# Side-chain replacements in a minibinder against a Cas6/Cse3/CasE protein

This site asks a binder to cover scattered hydrophobic patches while accommodating the arginines, lysines and exposed backbone groups between them. It spans strands, loops and a helix of the type I-E CRISPR-associated protein Cas6/Cse3/CasE from *Dubosiella newyorkensis*. All structures and outcomes here come from computational prediction, not measurement.

Target sequence: MILTRILLDVKNPHTILALGNPNLFHGALEKSVRGTETPLWRVDTLNGNYYLMVLSKEKLDAEVLTSQFSESKECVQSVDYNCLLTRLEPGSIWNFRLVANPTVSIKTRPHSRERGKVVACIHEEQQLDWLKKKAEKNGFMFQENQVRIVGERWIRFKKHKDMPLKKGVCFFSVTFEGILEVTNVKKFIYALENGIGKEKAYGMGLLTVVKI

Starting binder sequence: MRRLTRRESRRLLRALYRADRRRDADAYDRAFRRLVERGSERDLDELRAFIPEHFPDLTDPRGSRFNLGAFFDSAR

The predicted pose of the binder on its target:
């Protein structure tokens, strides 16, 4: 697994457009991996800079990305993510960031056998409950007082600007930051490599960790 | 392509913020795209100020100090 960081040029109108429409990053990333599944990605900000963060199995064709969204091809850094994965142990403690689309299934009629409606978790209690359930399935745990919701946002865009009959995409994005403990390394590596939750094609579900 | 007048720019910026608040993807896309494609440098500055509301900065002094930059530097 390779983790790549691409410094975005916000002076470029095309970069501004992509920051407002995740489908542009999705399409560029599909080209950068030669038509395989879109890798996990998100946009991070640090010290006023915008970074496209990408986790992929293979090295990206980075010029596909930098030619569209960066000042130069030197705006790319890549690291071997496997060096991180070998340091994961049961009970190990990590700082984490996750940008995800938390959802819950609710019944539209009490006691109905019909399938529940899937709705966004817009309240902090629901968001933390969603994360706790994901943690149990994905080999980690956390204390609620060590996790913060540091951002939440409705994401909305259209895939096809000239196709008014096509529905727009709309989903709720929540940014979690805090401290986690690894409880099962195999399940945790799977979660790091495959992401957590829905809307991964549009920049959701990339879980990242750094040593405390 | 014709550049936006100041009046048109202000109308599109108001429409952008309204569409954002109301989760109206069609109105959002129309306003955002027109501002990018036909806007002045002032309009682009307004979009640059609008975009950070979507991407919280990791430098919040009360948040976790999550910083992948150190990971990239230490992995060289």
């Amino acid at each position: 697994m390779i983790l790549t960081r691409i410094l975005l040029d916000v002076k470029n109108p095309h970069t501004i457009l992509a920051l407002g429409n995740p489908n542009l990053f999705h399409g560029a990333l599909e080209k950068s991996v030669r038509g395989t599944e879109t890798p996990l990605w998100r946009v991070d900000t640090l010290n006023g800079n915008y970074y496209l963060m990408v986790l992929s199995k293979e090295k990206l064709d980075a010029e596909v990305l930098t030619s569209q969204f960066s000042e130069s091809k030197e705006c790319v850094q890549s690291v071997d993510y496997n060096c991180l994965l070998t340091r994961l142990e049961p009970g190990s403690i990590w700082n984490f960031r996750l940008v995800a689309n938390p959802t819950v299934s609710i019944k539209t009629r009490p006691h109905s056998r019909e399938r529940g409606k899937v709705v966004a978790c817009i309240h902090e209690e629901q968001q933390l409950d969603w994360l706790k359930k994901k943690a149990e399935k994905n080999g980690f745990m956390f204390q609620e007082n060590q996790v913060r919701i540091v951002g939440e946002r409705w994401i909305r865009f259209k895939k096809h600007k000239d196709m008014p009959l096509k529905k727009g995409v709309c989903f709720f994005s929540v940014t979690f930051e805090g401290i986690l403990e690894v409880t099962n390394v195999k399940k945790f590596i799977y979660a790091l490599e495959n992401g957590i939750g829905k809307e991964k094609a549009y920049g959701m579900g990339l879980l990242t960790v750094v040593k405390i | 392509m014709r550049r936006l007048t100041r009046r048109e720019s202000r109308r599109l910026l108001r429409a952008l913020y309204r569409a954002d608040r109301r989760r109206d993807a069609d109105a959002y896309d129309r306003a955002f795209r027109r501002l990018v494609e036909r806007g002045s440098e002032r309009d682009l500055d307004e979009l640059r100020a609008f975009i950070p509301e979507h991407f919280p900065d990791l430098t919040d002094p009360r948040g976790s100090r999550f910083n992948l930059g150190a990971f990239f530097d230490s992995a060289r």

The 76-residue binder has four helices, with a long loop between the third and fourth. Each variant is made from the working design, the best so far, and compared with it.

## 1. Leucine 44 to glutamine, leucine 68 to phenylalanine

These replacements are predicted to destabilize the complex greatly. Binder Leu68 rests against target Leu3, Met53, Thr208 and Val210, whereas phenylalanine keeps only Met53 of these and meets target Asp44, Thr45, Leu46 and Tyr51. The ring may fit the original site poorly. Binder Gln44 also puts a polar amide against target Pro13 and Ile16, so either replacement could be responsible.

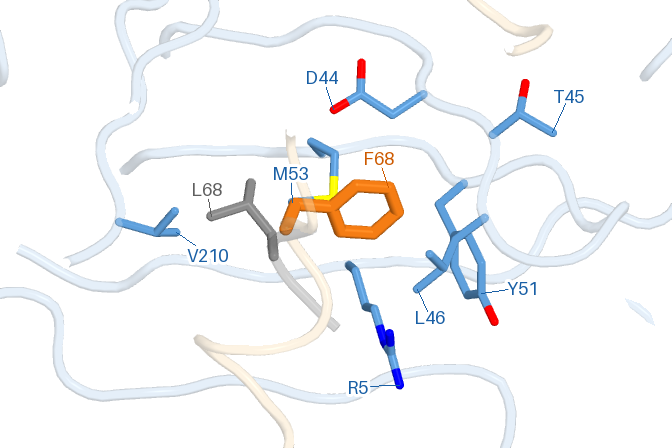
Binder leucine 68 to phenylalanine, with the old side chain gray, the new one orange, and target residues including Leu46, Met53 and Val210 blue. These views use one predicted model apiece and draw its polar contacts as dashes; the description keeps to bonds found in a majority of the models.

## 2. Alanine 25 to arginine, aspartate 57 to lysine

A large destabilization is predicted. In the working design, Ala25 lies against target Gly168, and Asp57 hydrogen-bonds to the backbone of target Asn47 and Gly48. The variant cannot be placed reliably, so its contacts are unknown, although added positive charge plausibly suits this basic surface poorly.

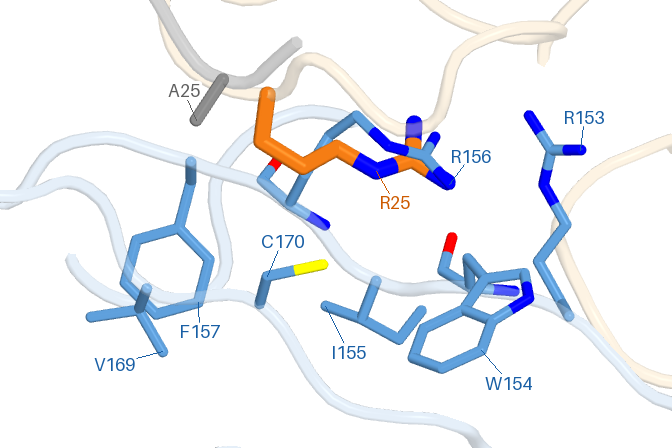
Binder alanine 25 to arginine, overlaid on the working design's pose near target Arg156, Phe157 and Val169.

## 3. Arginine 48 to glutamate, phenylalanine 66 to tyrosine

This pair is predicted to destabilize the complex severely. Binder Arg48 donates a hydrogen bond to the backbone of target Val10, which glutamate cannot do. Binder Phe66 nestles among target Asn95 to Arg97 and Thr208 to Val210. With no dependable structure for the variant, the effects at these sites cannot be separated.

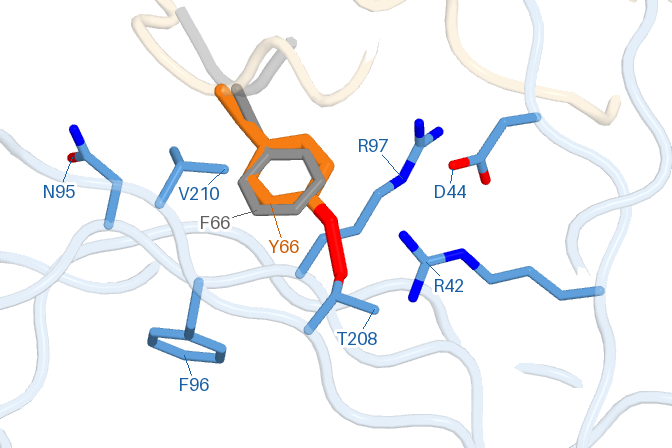
Binder phenylalanine 66 to tyrosine, with target Asn95, Phe96, Arg97 and Val210.

## 4. Aspartate 20 to glutamate, arginine 62 to tyrosine

The variant is predicted to destabilize the complex. Binder Glu20 keeps the salt bridge to target Arg156 but loses the backbone hydrogen bond to it. Binder Tyr62 only grazes target Arg148, to which Arg62 makes a backbone hydrogen bond. Either loss could contribute.

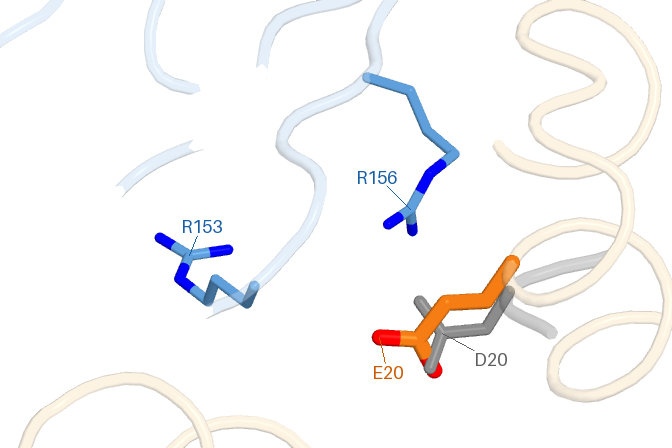
Binder aspartate 20 to glutamate, beside target Arg153 and Arg156.

## 5. Leucine 44 to lysine, aspartate 60 to asparagine

The predicted result is a much less stable complex. Binder Lys44 still touches target Ile16, but brings a charge to a nonpolar patch. Neither residue at binder position 60 makes a lasting contact, although nearby Leu58 loses its backbone pairing with target Thr45. Both polar replacements of Leu44 thus accompany large losses, suggesting a hydrophobic preference, but neither is tested alone.

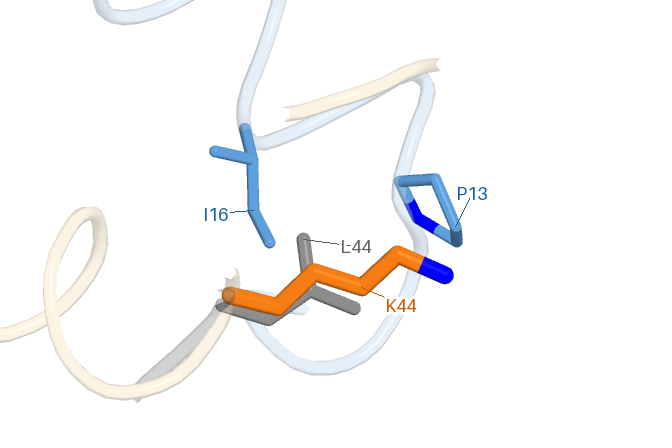
Binder leucine 44 to lysine, beside target Pro13 and Ile16.

## 6. Aspartate 24 to serine, phenylalanine 66 to leucine

Together these are predicted to destabilize the complex. Binder position 24 hardly reaches target Arg156 in either form. Binder Leu66 retains most of the ring's neighbors and adds target Glu177, but no longer packs against target Thr208 or Val209, despite a backbone hydrogen bond to the former. A flat aromatic ring may fill this site better.

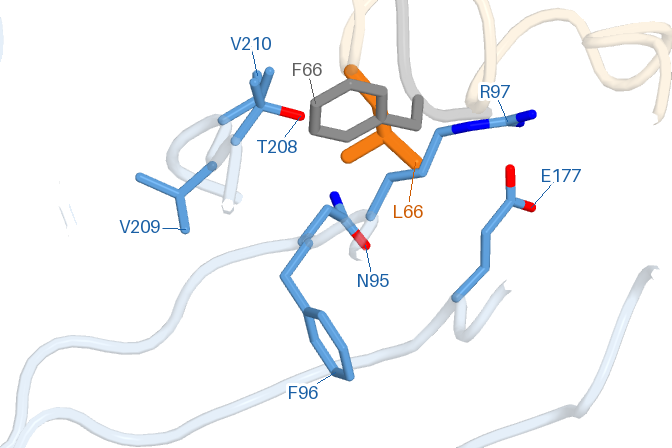
Binder phenylalanine 66 to leucine, among target Phe96, Arg97, Glu177 and Val210.

## 7. Aspartate 60 to proline, phenylalanine 71 to tyrosine

These replacements are predicted to stabilize the complex. Binder Pro60 rests on target Thr45, where aspartate has no persistent partner, and its ring may stiffen the loop. Binder Tyr71 keeps target Leu84 but exchanges target Leu3, Val79 and Tyr81 for Val210 and a hydrogen bond to the Val209 backbone. Either change could supply the gain, and both enter the working design.

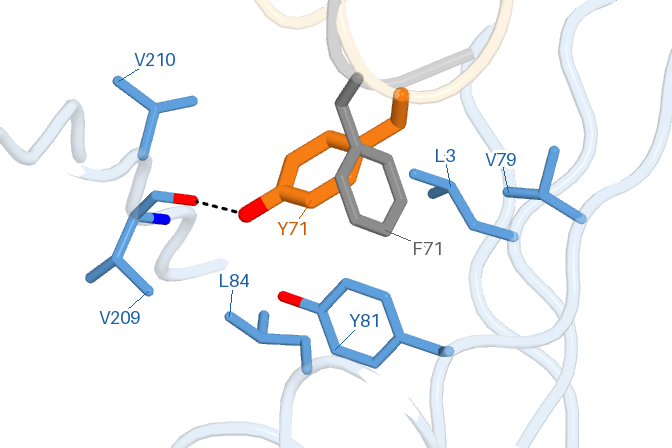
Binder phenylalanine 71 to tyrosine, with target Leu3, Leu84, Val209 and Val210.

## 8. Phenylalanine 50 to tryptophan, tyrosine 71 to leucine

Stabilization of the complex is predicted for this pair. The contacts do not explain it: binder position 50 has no consistent target partner before or after, and Leu71 gives up the tyrosine's hydrogen bond and only brushes target Leu3 and Val79. That bond therefore appears dispensable. Trp50 and Leu71 join Pro60 in the working design.

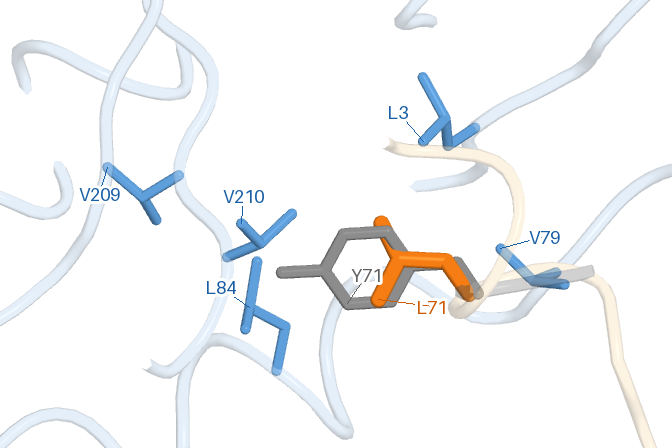
Binder tyrosine 71 to leucine, with target Leu3, Val79 and Val209.

## 9. Tyrosine 28 to phenylalanine, aspartate 57 to glutamate

Predicted stability is essentially unchanged, and neither replacement is kept. Binder Phe28 loses a hydrogen bond to the backbone of target Gly20 but still lies against target Arg156. In the current working design, Asp57 forms a salt bridge with target Arg153, touches Val99 and bonds through its backbone to Arg97. Glutamate preserves all of this, suggesting that either acid serves.

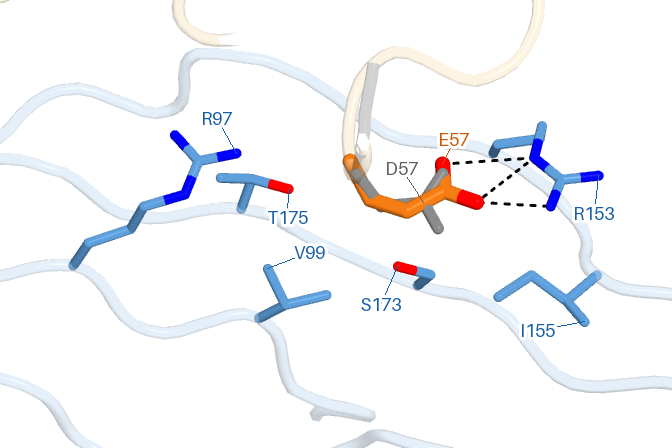
Binder aspartate 57 to glutamate, near target Arg97, Val99 and Arg153.

## 10. Leucine 58 to glutamate, phenylalanine 66 to tyrosine

This variant is predicted to destabilize the complex. Binder Glu58 gains a salt bridge with target Arg97, but leaves target Val43 and Tyr50 and approaches the like charge of target Asp44. Binder Tyr66 adds hydrogen bonds to target Arg42 and Thr208 while losing some packing. The new polar contacts apparently do not repay these costs.

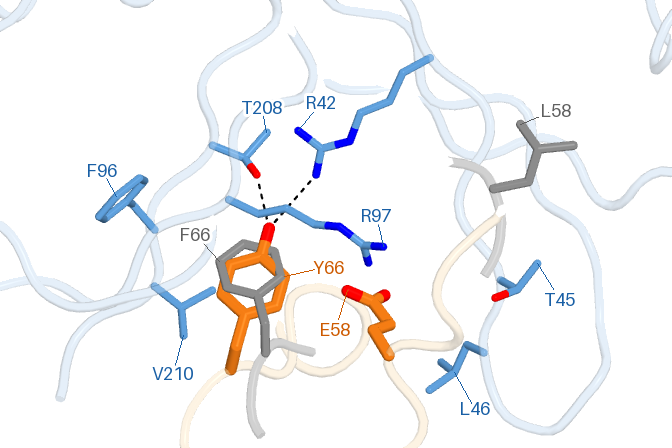
Binder leucine 58 to glutamate and phenylalanine 66 to tyrosine, with target Arg42, Thr45, Arg97 and Thr208.

## 11. Aspartate 29 to glutamine, arginine 48 to glutamate

The complex is predicted to be strongly destabilized, and no reliable binding arrangement emerges. In the working design, Asp29 touches target Lys158, while Arg48 hydrogen-bonds to the backbone of target Val10 and Lys11. Both variants carrying Glu48 lack a clear placement, which points to the lost arginine without isolating it.

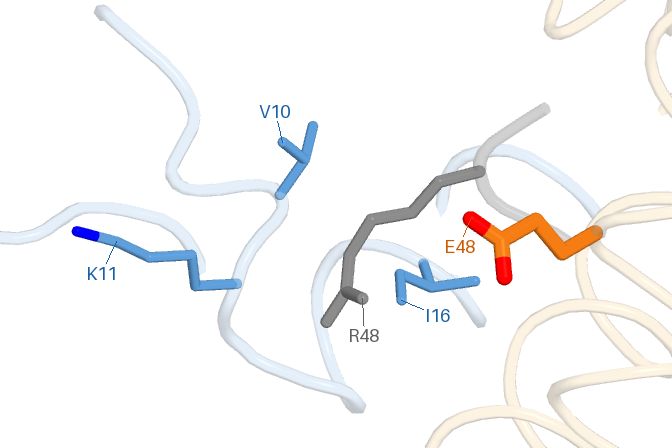
Binder arginine 48 to glutamate, overlaid on the working design's pose beside target Val10, Lys11 and Ile16.

## 12. Aspartate 20 to tyrosine, aspartate 26 to alanine

Replacing both acids is predicted to destabilize the complex greatly. Binder Asp20 and Asp26 form salt bridges with target Arg156 and Lys158, respectively. The variant's position on the target is uncertain, but neither new side chain is charged, so lost electrostatic pairing is a likely cause.

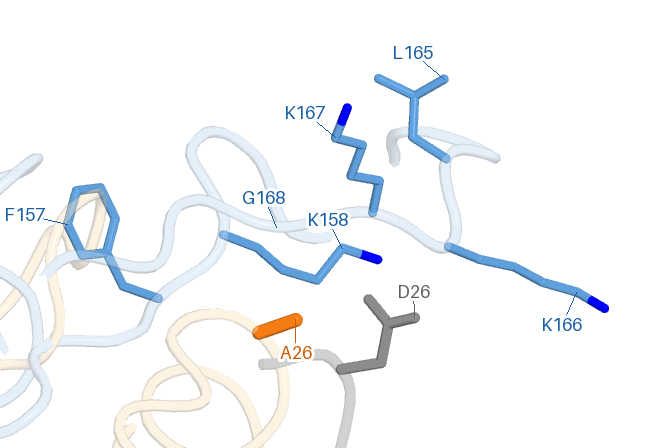
Binder aspartate 26 to alanine, overlaid on the working design's pose near target Lys158 and Lys166.

## 13. Valine 36 to alanine, asparagine 67 to glycine

A large loss of stability is predicted. Binder Val36 spans target Pro13 and Leu17, whereas alanine reaches only Leu17. Binder position 67 is marginal to the interface in both forms, but glycine may loosen the loop beside Phe66. Thinner packing and greater flexibility could both matter.

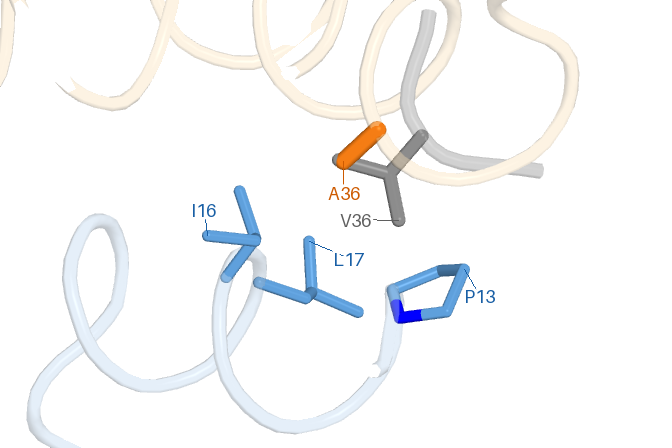
Binder valine 36 to alanine, with target Pro13, Ile16 and Leu17.

## 14. Alanine 25 to valine, arginine 48 to isoleucine

The two replacements are predicted to destabilize the complex sharply. Binder Val25 adds contact with target Phe157. Binder Ile48 lies against target Val10 and Ile16 but cannot reproduce the arginine's hydrogen bonds to the target backbone. Added packing and a new salt bridge from binder Asp45 to target Lys11 seem insufficient to compensate.

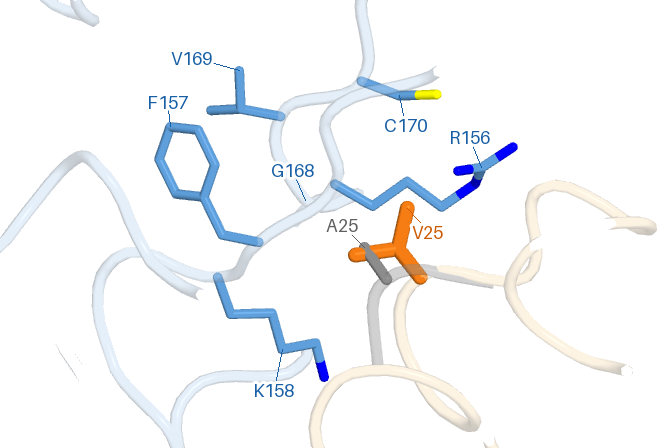
Binder alanine 25 to valine, near target Arg156, Phe157 and Gly168.

## 15. Arginine 33 to tryptophan, arginine 48 to phenylalanine

Severe destabilization is predicted, and the variant has no trustworthy placement. Binder Arg33 sits near target Lys161, so removing its charge could ease repulsion. Any such benefit is presumably outweighed by the bulky rings or by losing the hydrogen bonds of binder Arg48.

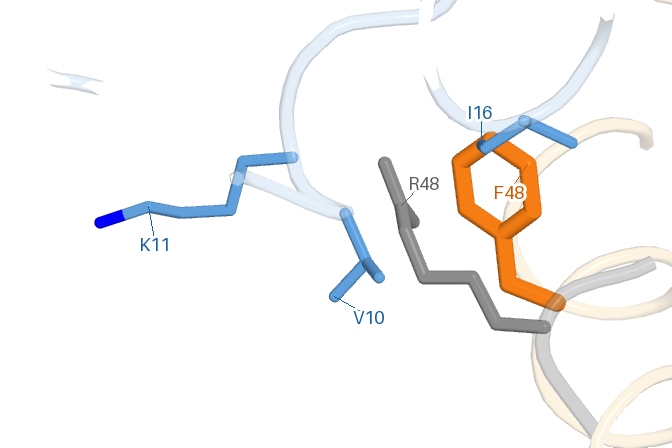
Binder arginine 48 to phenylalanine, overlaid on the working design's pose beside target Val10, Lys11 and Ile16.

## 16. Phenylalanine 32 to valine, aspartate 57 to tryptophan

This combination is predicted to destabilize the complex greatly. Binder Phe32 covers target Ile16, Leu17 and Gly20, while valine scarcely reaches Leu17. Binder Trp57 touches target Arg153 without a salt bridge, although binder Asp20 gains one to that arginine. Reduced hydrophobic cover and the missing loop charge are both plausible causes.

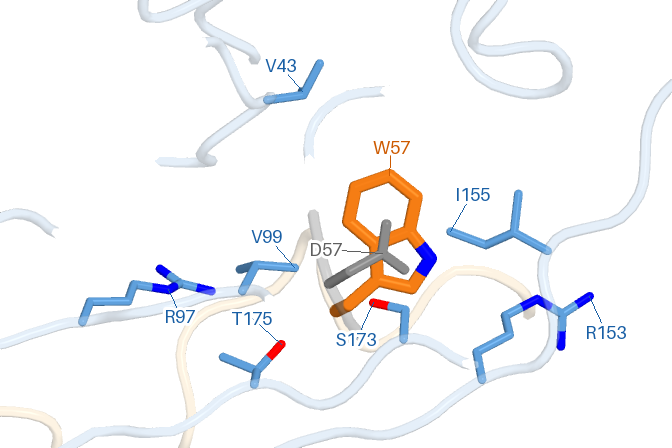
Binder aspartate 57 to tryptophan, near target Arg97, Val99 and Arg153.

## What the predictions favor

The best design is variant 8, which carries phenylalanine 50 to tryptophan, aspartate 60 to proline and phenylalanine 71 to leucine. Its interface is modelled with confidence, and its complex is predicted to be far more stable than the starting one.

Final binder sequence: MRRLTRRESRRLLRALYRADRRRDADAYDRAFRRLVERGSERDLDELRAWIPEHFPDLTPPRGSRFNLGALFDSAR

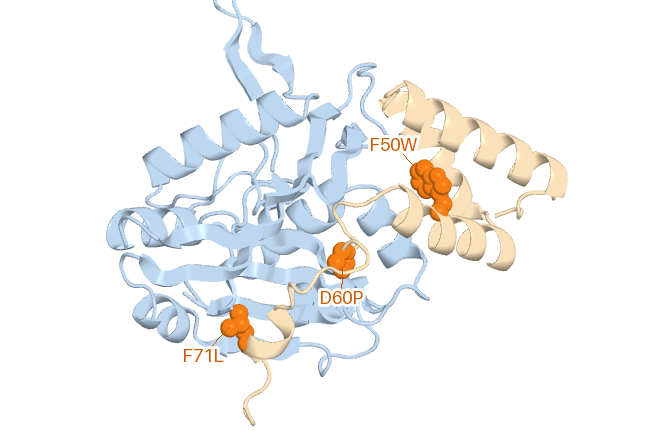
The final complex, with the target pale blue, the binder pale orange and side chains that differ from the start as orange spheres.

Because replacements come in pairs, preferences at single positions remain inferences. Against the target helix bearing Pro13, Ile16 and Leu17, the predictions favor ample hydrophobic side chains: binder Phe32, Val36 and Leu44. Beside them, binder Arg48 donates hydrogen bonds to the target backbone, and every variant replacing it fares far worse. Target Arg153, Arg156 and Lys158 favor acidic partners at binder positions 57, 20 and 26, respectively, with either acid tolerated at 57.

Along the target strands, the predictions favor nonpolar binder Leu58, Phe66 and Leu68, alongside Phe72, which packs broadly but is never varied. Binder Trp50, Pro60 and Leu71 are favored together despite little direct contact. The changes to avoid are removing Arg48 or the paired acids, shrinking the hydrophobic anchors, enlarging Leu68, and trading nonpolar packing for polar or charged groups.